User: The target is a lasso peptide biosynthesis PqqD family chaperone from Gammaproteobacteria: MLNINKTIKRTEGIVEVVIDGELVMMSIENGAYYGLDTVASRVWELIEKPQTIKAICEQLLEEFDVTKEQCLEDIFTFLNSMDEQKVIDIVN

The starting nanobody is: QVQLQESGGGLVQPGGSLRLSCAASGTLENIPALGWYRQAPGKERELVASITSREKTIYAESVEGRFTISRDNVKNTLYLQMNSLKPEDTAMYYCRDFFRGSWGQGTQVTVSS

Computed backbone of the complex, before any changes:
């Protein structure tokens, strides 16, 4: 269901902390921790306020040496799993 | 924390099939997203397929319809079934934990005519 025109925002109630240079998200509702690597951490930072997937990808392409196709595939994987874990909301 | 080990690569003729396995040392069920990447000589590592804990999948356009990713929480293993293999599928294949950024050591797939 994700496409580049969908808007992503953080779900309220997610707590974050940096451990050993990596972002760790905690969902109090889910009782779970999610460690994030550098790219996933950057995606999380970019959605501090609502952003389209297109905008997220455009920013990542400026910061990382990846193709647009690879960037979108990685982003969709991250966002699908984050949606499943209820740490983001998808807004149309 | 989760260690990943790929296996199942080999030499195969065009049109053939292979099934790659990725064994995890931890519980696969707790990993929110896993995937297979490949890297051909002189090229960047690219996503082949990914799967979430609820089994939502994404495939690279070049493999869609030919490859199938799956995960088995009982055997604690990630799979990639590769059918209708082409010479351009020749690469080292890696499994990846998307959230921790962990990679396996890779298994070689060679499709030779």
């Amino acid at each position: 269901m994700l496409n580049i025109n969908k808007t992503i925002k953080r779900t309220e109630g997610i707590v974050e902390v940096v451990i050993d240079g990596e972002l760790v998200m905690m969902s109090i509702e889910n009782g779970a921790y999610y460690g994030l690597d550098t790219v996933a951490s950057r995606v999380w930072e970019l959605i501090e306020k609502p952003q389209t997937i297109k905008a997220i990808c455009e920013q990542l392409l400026e910061e990382f040496d990846v193709t647009k196709e690879q960037c979108l595939e990685d982003i969709f994987t991250f966002l699908n799993s984050m949606d499943e874990q209820k740490v983001i909301d998808i807004v149309n | 924390q989760v260690q990943l080990q790929e296996s199942g690569g080999g030499l195969v003729q065009p049109g053939g099939s292979l099934r790659l396995s990725c064994a995890a040392s931890g519980t696969l069920e707790n990993i929110p997203a896993l995937g297979w990447y490949r890297q051909a000589p002189g090229k960047e590592r690219e996503l082949v397929a990914s799967i979430t804990s609820r089994e939502k999948t994404i495939y690279a356009e070049s493999v869609e319809g030919r490859f199938t990713i799956s995960r088995d929480n009982v055997k604690n293993t990630l799979y990639l079934q590769m059918n209708s293999l082409k010479p351009e599928d020749t690469a080292m294949y890696y499994c990846r934990d998307f959230f921790r950024g962990s990679w396996g050591q890779g298994t070689q797939v060679t499709v030779s005519s």

Where do they meet?

Reply: The site spans a target helix, from about Q70 to Q85, and a neighboring strand and loop around Y34 to D37. The nanobody's CDR2 and part of its framework lie along the helix, while CDR3 reaches between helix and strand. Numbering is sequential along each chain. All structures and binding effects here are computed, with nothing measured.

User: What does T52R+R100Y do to the nanobody?

Reply: Predicted affinity falls, so the start remains the running best. In CDR2, T52 sits against target N80, S81 and E84 and hydrogen-bonds to E84. In CDR3, R100 forms a salt bridge with target E22. Arginine may crowd the first spot and tyrosine lacks the charge for the second, but the variant's position on the target is uncertain.

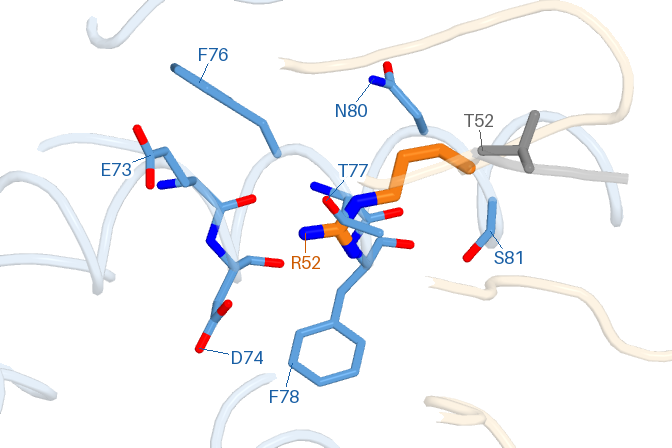
T52R on the earlier design's pose near target T77, N80 and S81, with the old side chain gray, the new one orange and target residues blue. Each close-up shows one of several predicted models, with close polar atoms joined by dashes; a bond that most other predictions lack is treated as absent in the text.

User: And E55G?

Reply: Predicted affinity is essentially unchanged. Neither glutamate nor glycine at this CDR2 position keeps steady contact with the target, and the substitution is not kept.

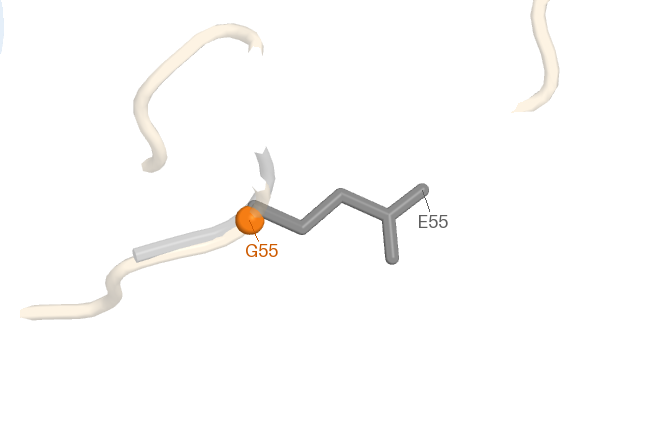
E55G, with no target residue close enough to draw.

User: What about N30P+R54G?

Reply: Predicted affinity rises, and this becomes the running best. CDR1 position 30 has no lasting target contact before or after. In CDR2, G54 gives up arginine's packing against target E84 but keeps the backbone hydrogen bond to it. Elsewhere, nanobody E61 is no longer near the like-charged target E69. That relief or a change in loop shape may contribute, though neither substitution can be credited alone.

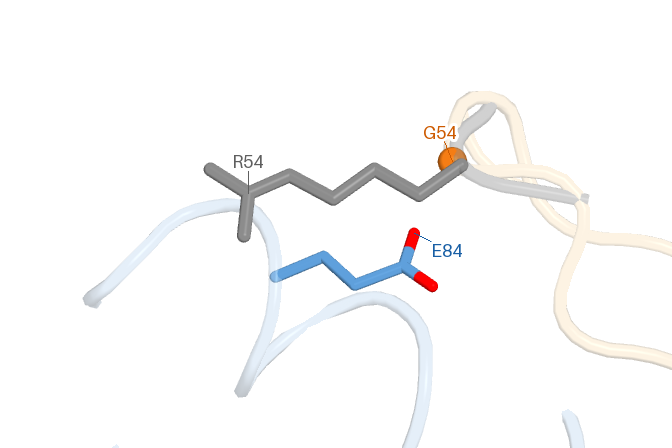
R54G beside target E84.

User: How does G54A+R96N fare?

Reply: It is strongly disfavored by the calculation, and no reliable binding mode emerges. CDR3's R96, initially paired with target D37, forms a salt bridge with target D74 in the running best. Neutral asparagine cannot replace that charge, a likelier cause than alanine, which could still make position 54's backbone bond.

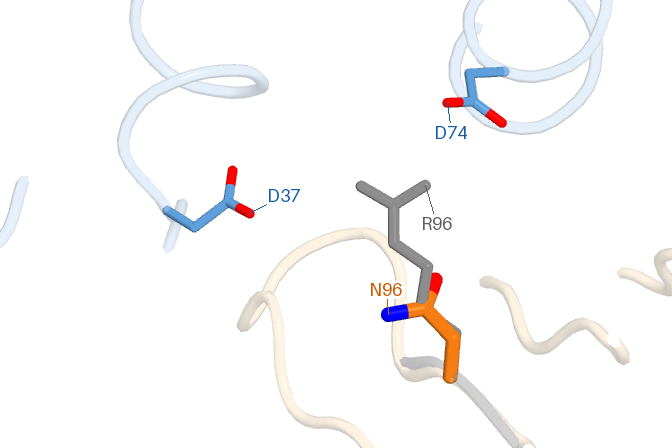
R96N on the earlier design's pose, with target D37 and D74.

User: What happens with F99W?

Reply: Predicted affinity increases greatly, making this the running best. CDR3's F99 lies among target Y34, L36, F78, S81 and M82, with a backbone-to-backbone hydrogen bond to D37. Tryptophan keeps all of this, reaches target M25 and Q85, and adds a hydrogen bond to S81. Its larger ring probably fills this mostly hydrophobic pocket better, while its NH offers a donor that phenylalanine lacks.

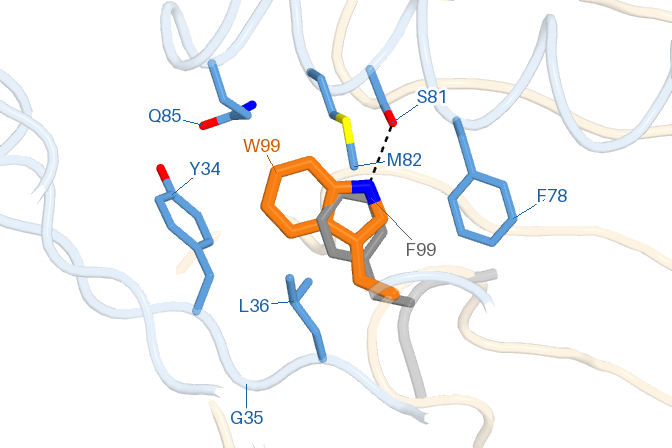
F99W among target Y34, L36, F78, S81, M82 and Q85.

User: And F98Y+G101E, on either side of it?

Reply: The pair is expected to hurt badly. F98 rests against target D74, T77 and F78, and G101 grazes target D37. The added hydroxyl may fit poorly, or glutamate may repel D37, but the modelled complex is too uncertain to tell.

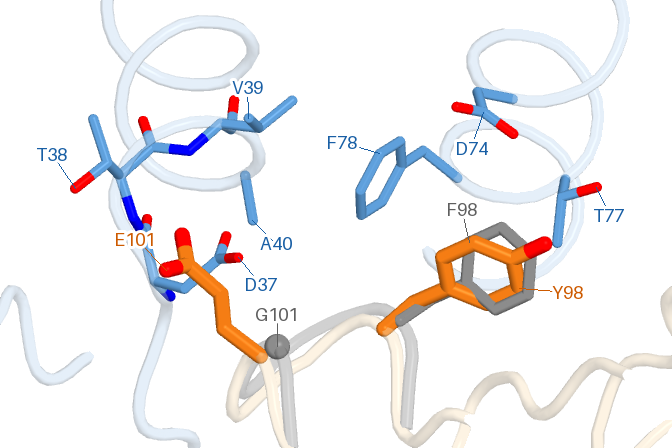
F98Y+G101E on the earlier design's pose, near target D37, D74, T77 and F78.

User: What does R96G+F98S give?

Reply: Predicted affinity drops sharply, with no dependable placement on the target. Glycine removes the salt bridge to target D74, and serine removes the ring covering D74, T77 and F78. CDR3 probably loses much of its hold on the helix.

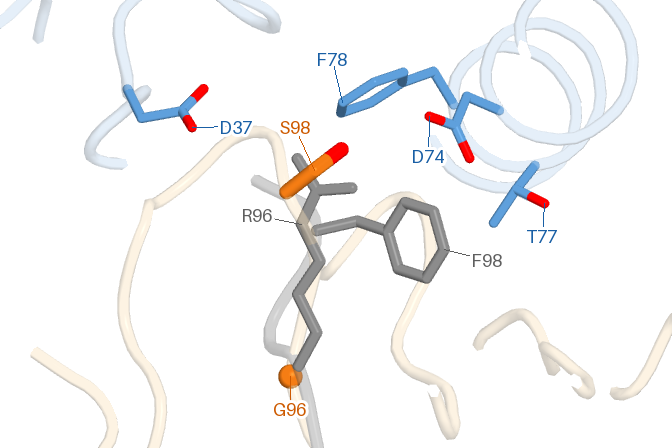
R96G+F98S on the earlier design's pose, with target D37, D74, T77 and F78.

User: How about G54F+R100H?

Reply: The calculation heavily disfavors it. In the running best, G54 bonds to target E84 through its backbone, and R100 only brushes target G35 and D37. Those modest contacts do not explain the loss, and the variant's own arrangement is unclear.

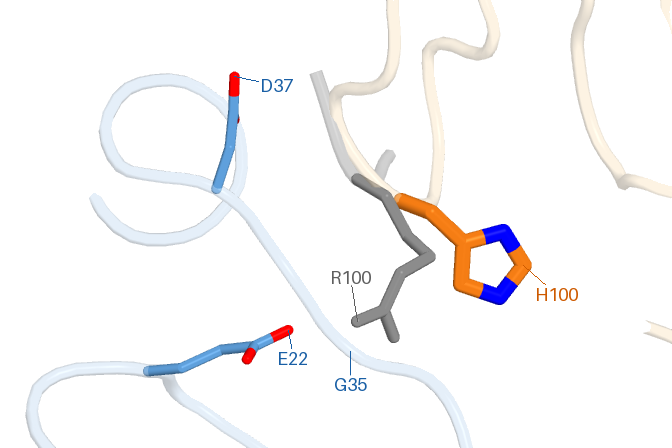
R100H on the earlier design's pose, near target E22, G35 and D37.

User: What about E55D?

Reply: Predicted affinity holds level, so E55 stays. Both acidic residues make only glancing contact with target E84, so shortening the side chain changes little.

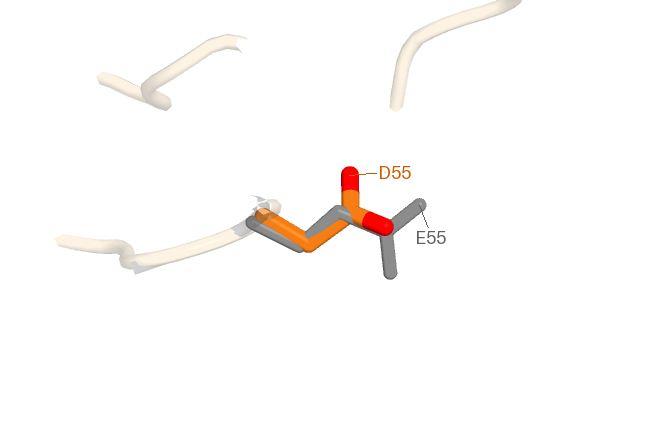
E55D, with no target residue near enough to show.

User: And F98P+W99Y?

Reply: Predicted affinity decreases steeply, and the fit becomes uncertain. Proline removes the ring lying on the target helix and may distort the backbone just before position 99's bond to target D37. Tyrosine offers the pocket less surface than tryptophan. Either could be responsible.

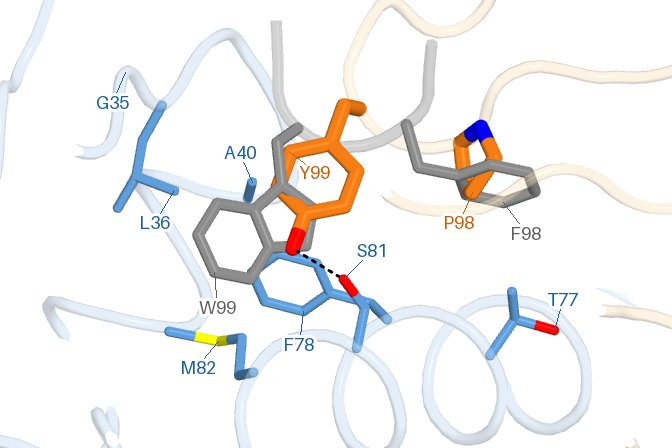
F98P+W99Y among target L36, T77, F78, S81 and M82.

User: What does R100N do alone?

Reply: It is expected to hurt a great deal, leaving no trustworthy model of the complex. R100 touches target G35 and D37 only lightly, so the contacts do not account for an effect this large.

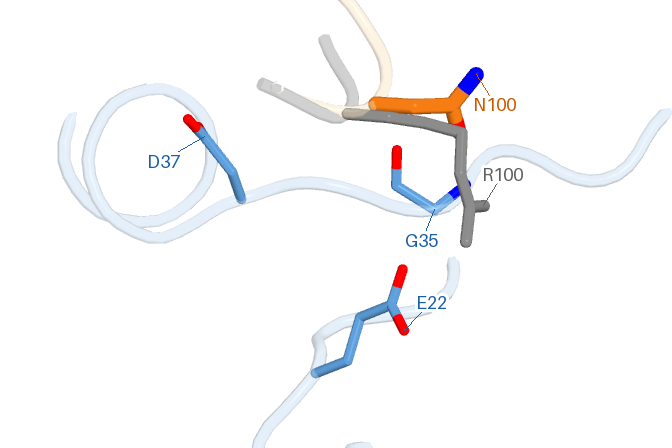
R100N on the earlier design's pose, beside target E22, G35 and D37.

User: What if the charge is reversed with E55R?

Reply: The calculation is indifferent, and E55 stays again. Arginine, like glutamate, just skims target E84. Together with the glycine and aspartate variants, this suggests that neither size nor charge matters much here.

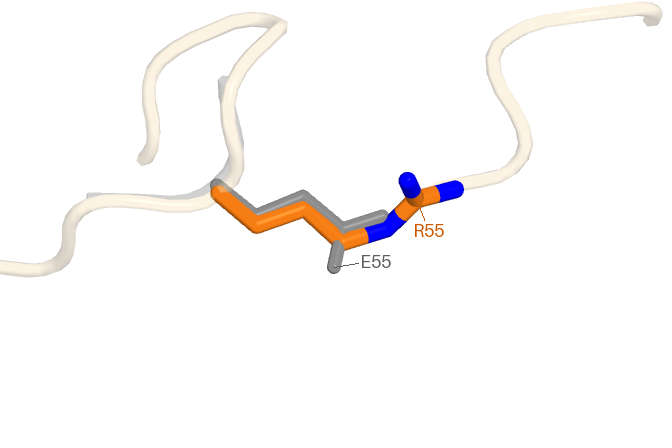
E55R, with no target residue within drawing range.

User: How does A33P+F98L compare?

Reply: Predicted affinity is about the same, and the pair is not adopted. Leucine keeps contact with target T77 but loses D74 and F78. In CDR1, P33 settles against target S81, which alanine only grazes. Nanobody P30 gains contact with target Y34, while P32 leaves target Y34 and Q85, and S53 loses its hydrogen bond to Q85. The gains and losses may offset each other.

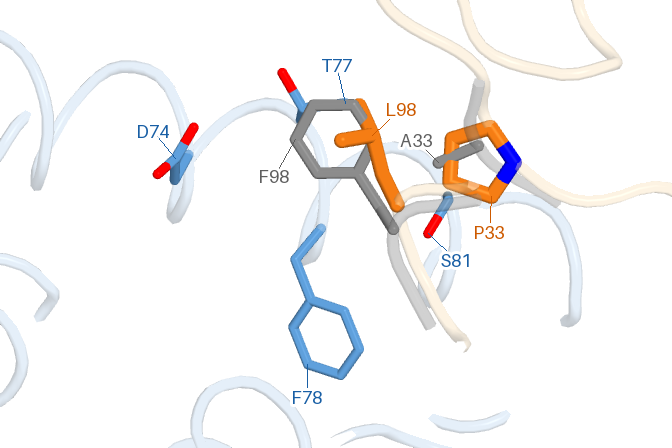
A33P+F98L with target D74, T77, F78 and S81.

User: And R96F?

Reply: Predicted affinity falls a long way, and the nanobody cannot be placed reliably. Phenylalanine is bulky but cannot form a salt bridge with target D74. This single substitution supports the inference from the asparagine and glycine variants that the acidic patch wants a positive partner.

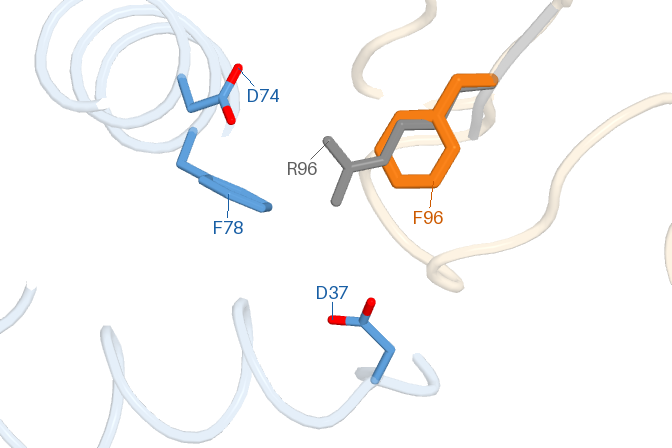
R96F on the earlier design's pose, near target D37, D74 and F78.

User: What about T52R+F98I?

Reply: This pair is strongly disfavored in the prediction, with no clear bound arrangement. Arginine replaces the compact threonine bonded to target E84, and branched isoleucine replaces the flat ring on target D74, T77 and F78. Both T52R variants lose ground, which suggests crowding, though neither isolates it.

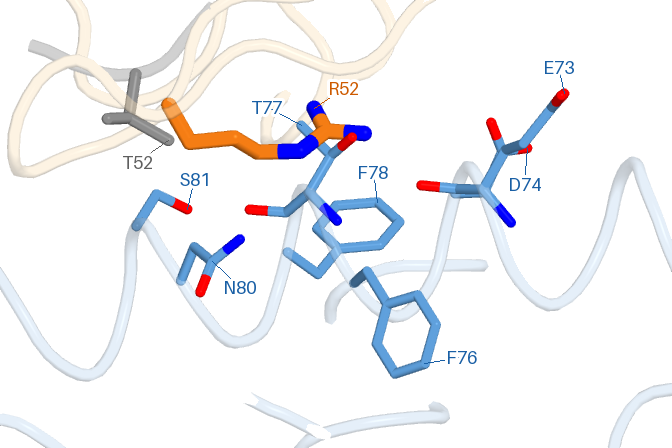
T52R on the earlier design's pose, facing target F76, T77, N80 and S81.

User: What does E29Y+G54H do?

Reply: It is expected to help, and becomes the running best. CDR1's E29 has no steady partner, whereas tyrosine lies against target A32 on the strand. H54 keeps the backbone bond to target E84 and also packs against that residue. Both rings plausibly extend the interface, though their shares cannot be separated.

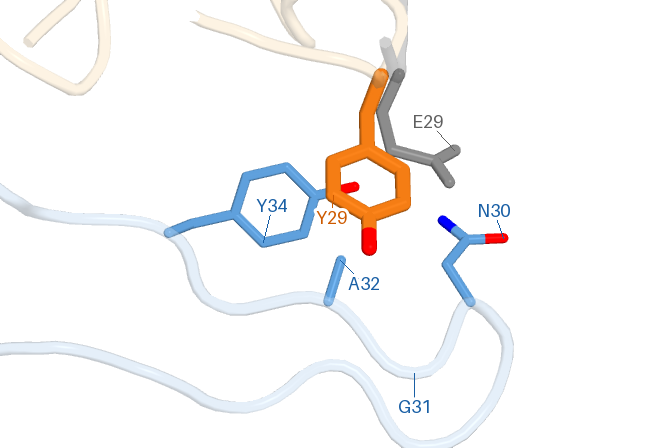
E29Y near target N30, G31, A32 and Y34.

User: And K56Y+F98G?

Reply: Predicted affinity decreases markedly, and the binding mode is left in doubt. CDR2's K56 lies against target N80, and F98 now covers target D74 and T77. Glycine strips away that cover and may loosen CDR3, but the tyrosine could also contribute.

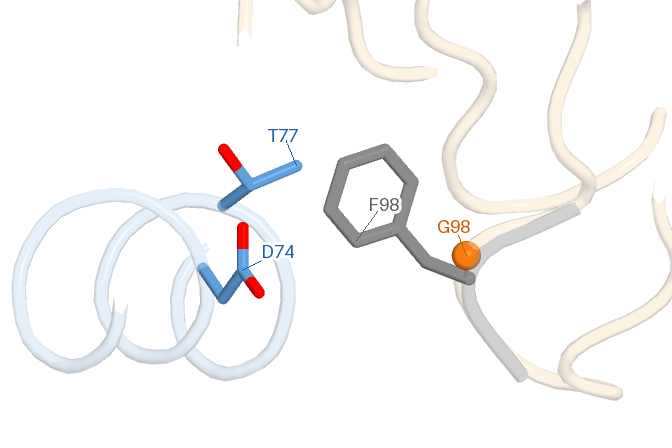
F98G on the earlier design's pose, with target D74 and T77.

User: How about P32E+H54Q?

Reply: Predicted affinity hardly moves, so the running best stands. E32 touches target Y34 and Q85 as proline does, and Q54 keeps both the backbone bond and the packing with target E84. Nanobody W99 regains a lapsed contact with target M25, while Y29 loses target A32.

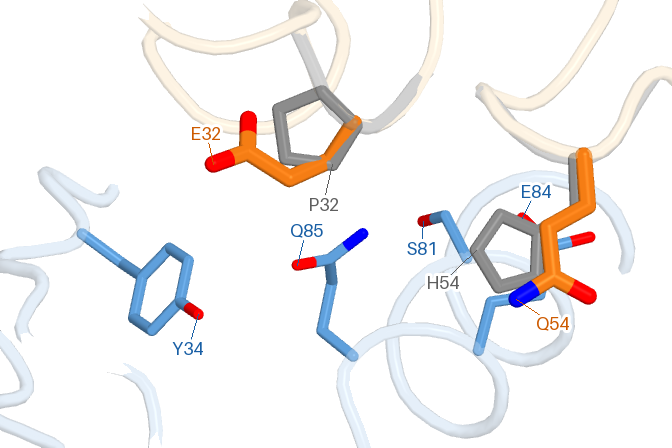
P32E+H54Q with target Y34, S81, E84 and Q85.

User: What does R100S do?

Reply: The calculation finds little difference, and R100 is retained. Arginine rests on target G35, while serine only brushes G35 and D37. A positive charge therefore seems dispensable here, and the contacts leave unexplained why asparagine fares so much worse.

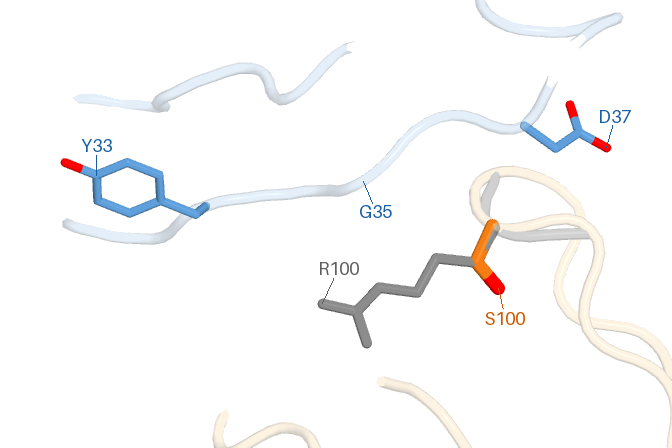
R100S near target Y33, G35 and D37.

User: Which design is best overall?

Reply: The one carrying E29Y+N30P+R54H+F99W. Its predicted affinity is far above the start's, with moderate confidence in the modelled interface. Its sequence is: QVQLQESGGGLVQPGGSLRLSCAASGTLYPIPALGWYRQAPGKERELVASITSHEKTIYAESVEGRFTISRDNVKNTLYLQMNSLKPEDTAMYYCRDFWRGSWGQGTQVTVSS

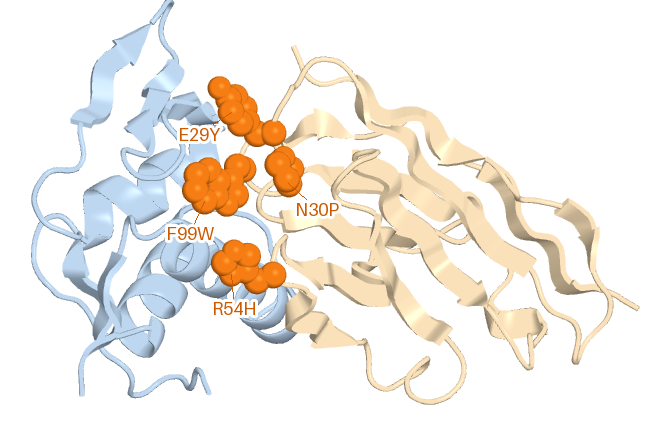
The final complex, with the target pale blue, the nanobody pale orange and side chains that differ from the start as orange spheres.

User: What does this target want from a binder?

Reply: The predictions favor a CDR3 with tryptophan at 99, filling the pocket of target Y34, L36, F78 and M82 and hydrogen-bonding to S81 and the D37 backbone. They also favor arginine at 96, paired with target D74. Position 98 appears to suit phenylalanine against target T77, with leucine tolerated alongside A33P.

In CDR2, they favor keeping the compact T52 and position 54's backbone bond, both directed at target E84. Histidine at 54 and tyrosine at 29 are favored together, while position 55 is permissive. Nanobody Y37, S50 and S53 hydrogen-bond to target D74, T77 and Q85 respectively, though no variant tests them.

The clearest things to avoid, by these predictions, are losing the charge at 96 and placing asparagine at 100. Arginine at 52, and tyrosine, isoleucine, serine, proline or glycine at 98, also look risky, although each appears only alongside another substitution.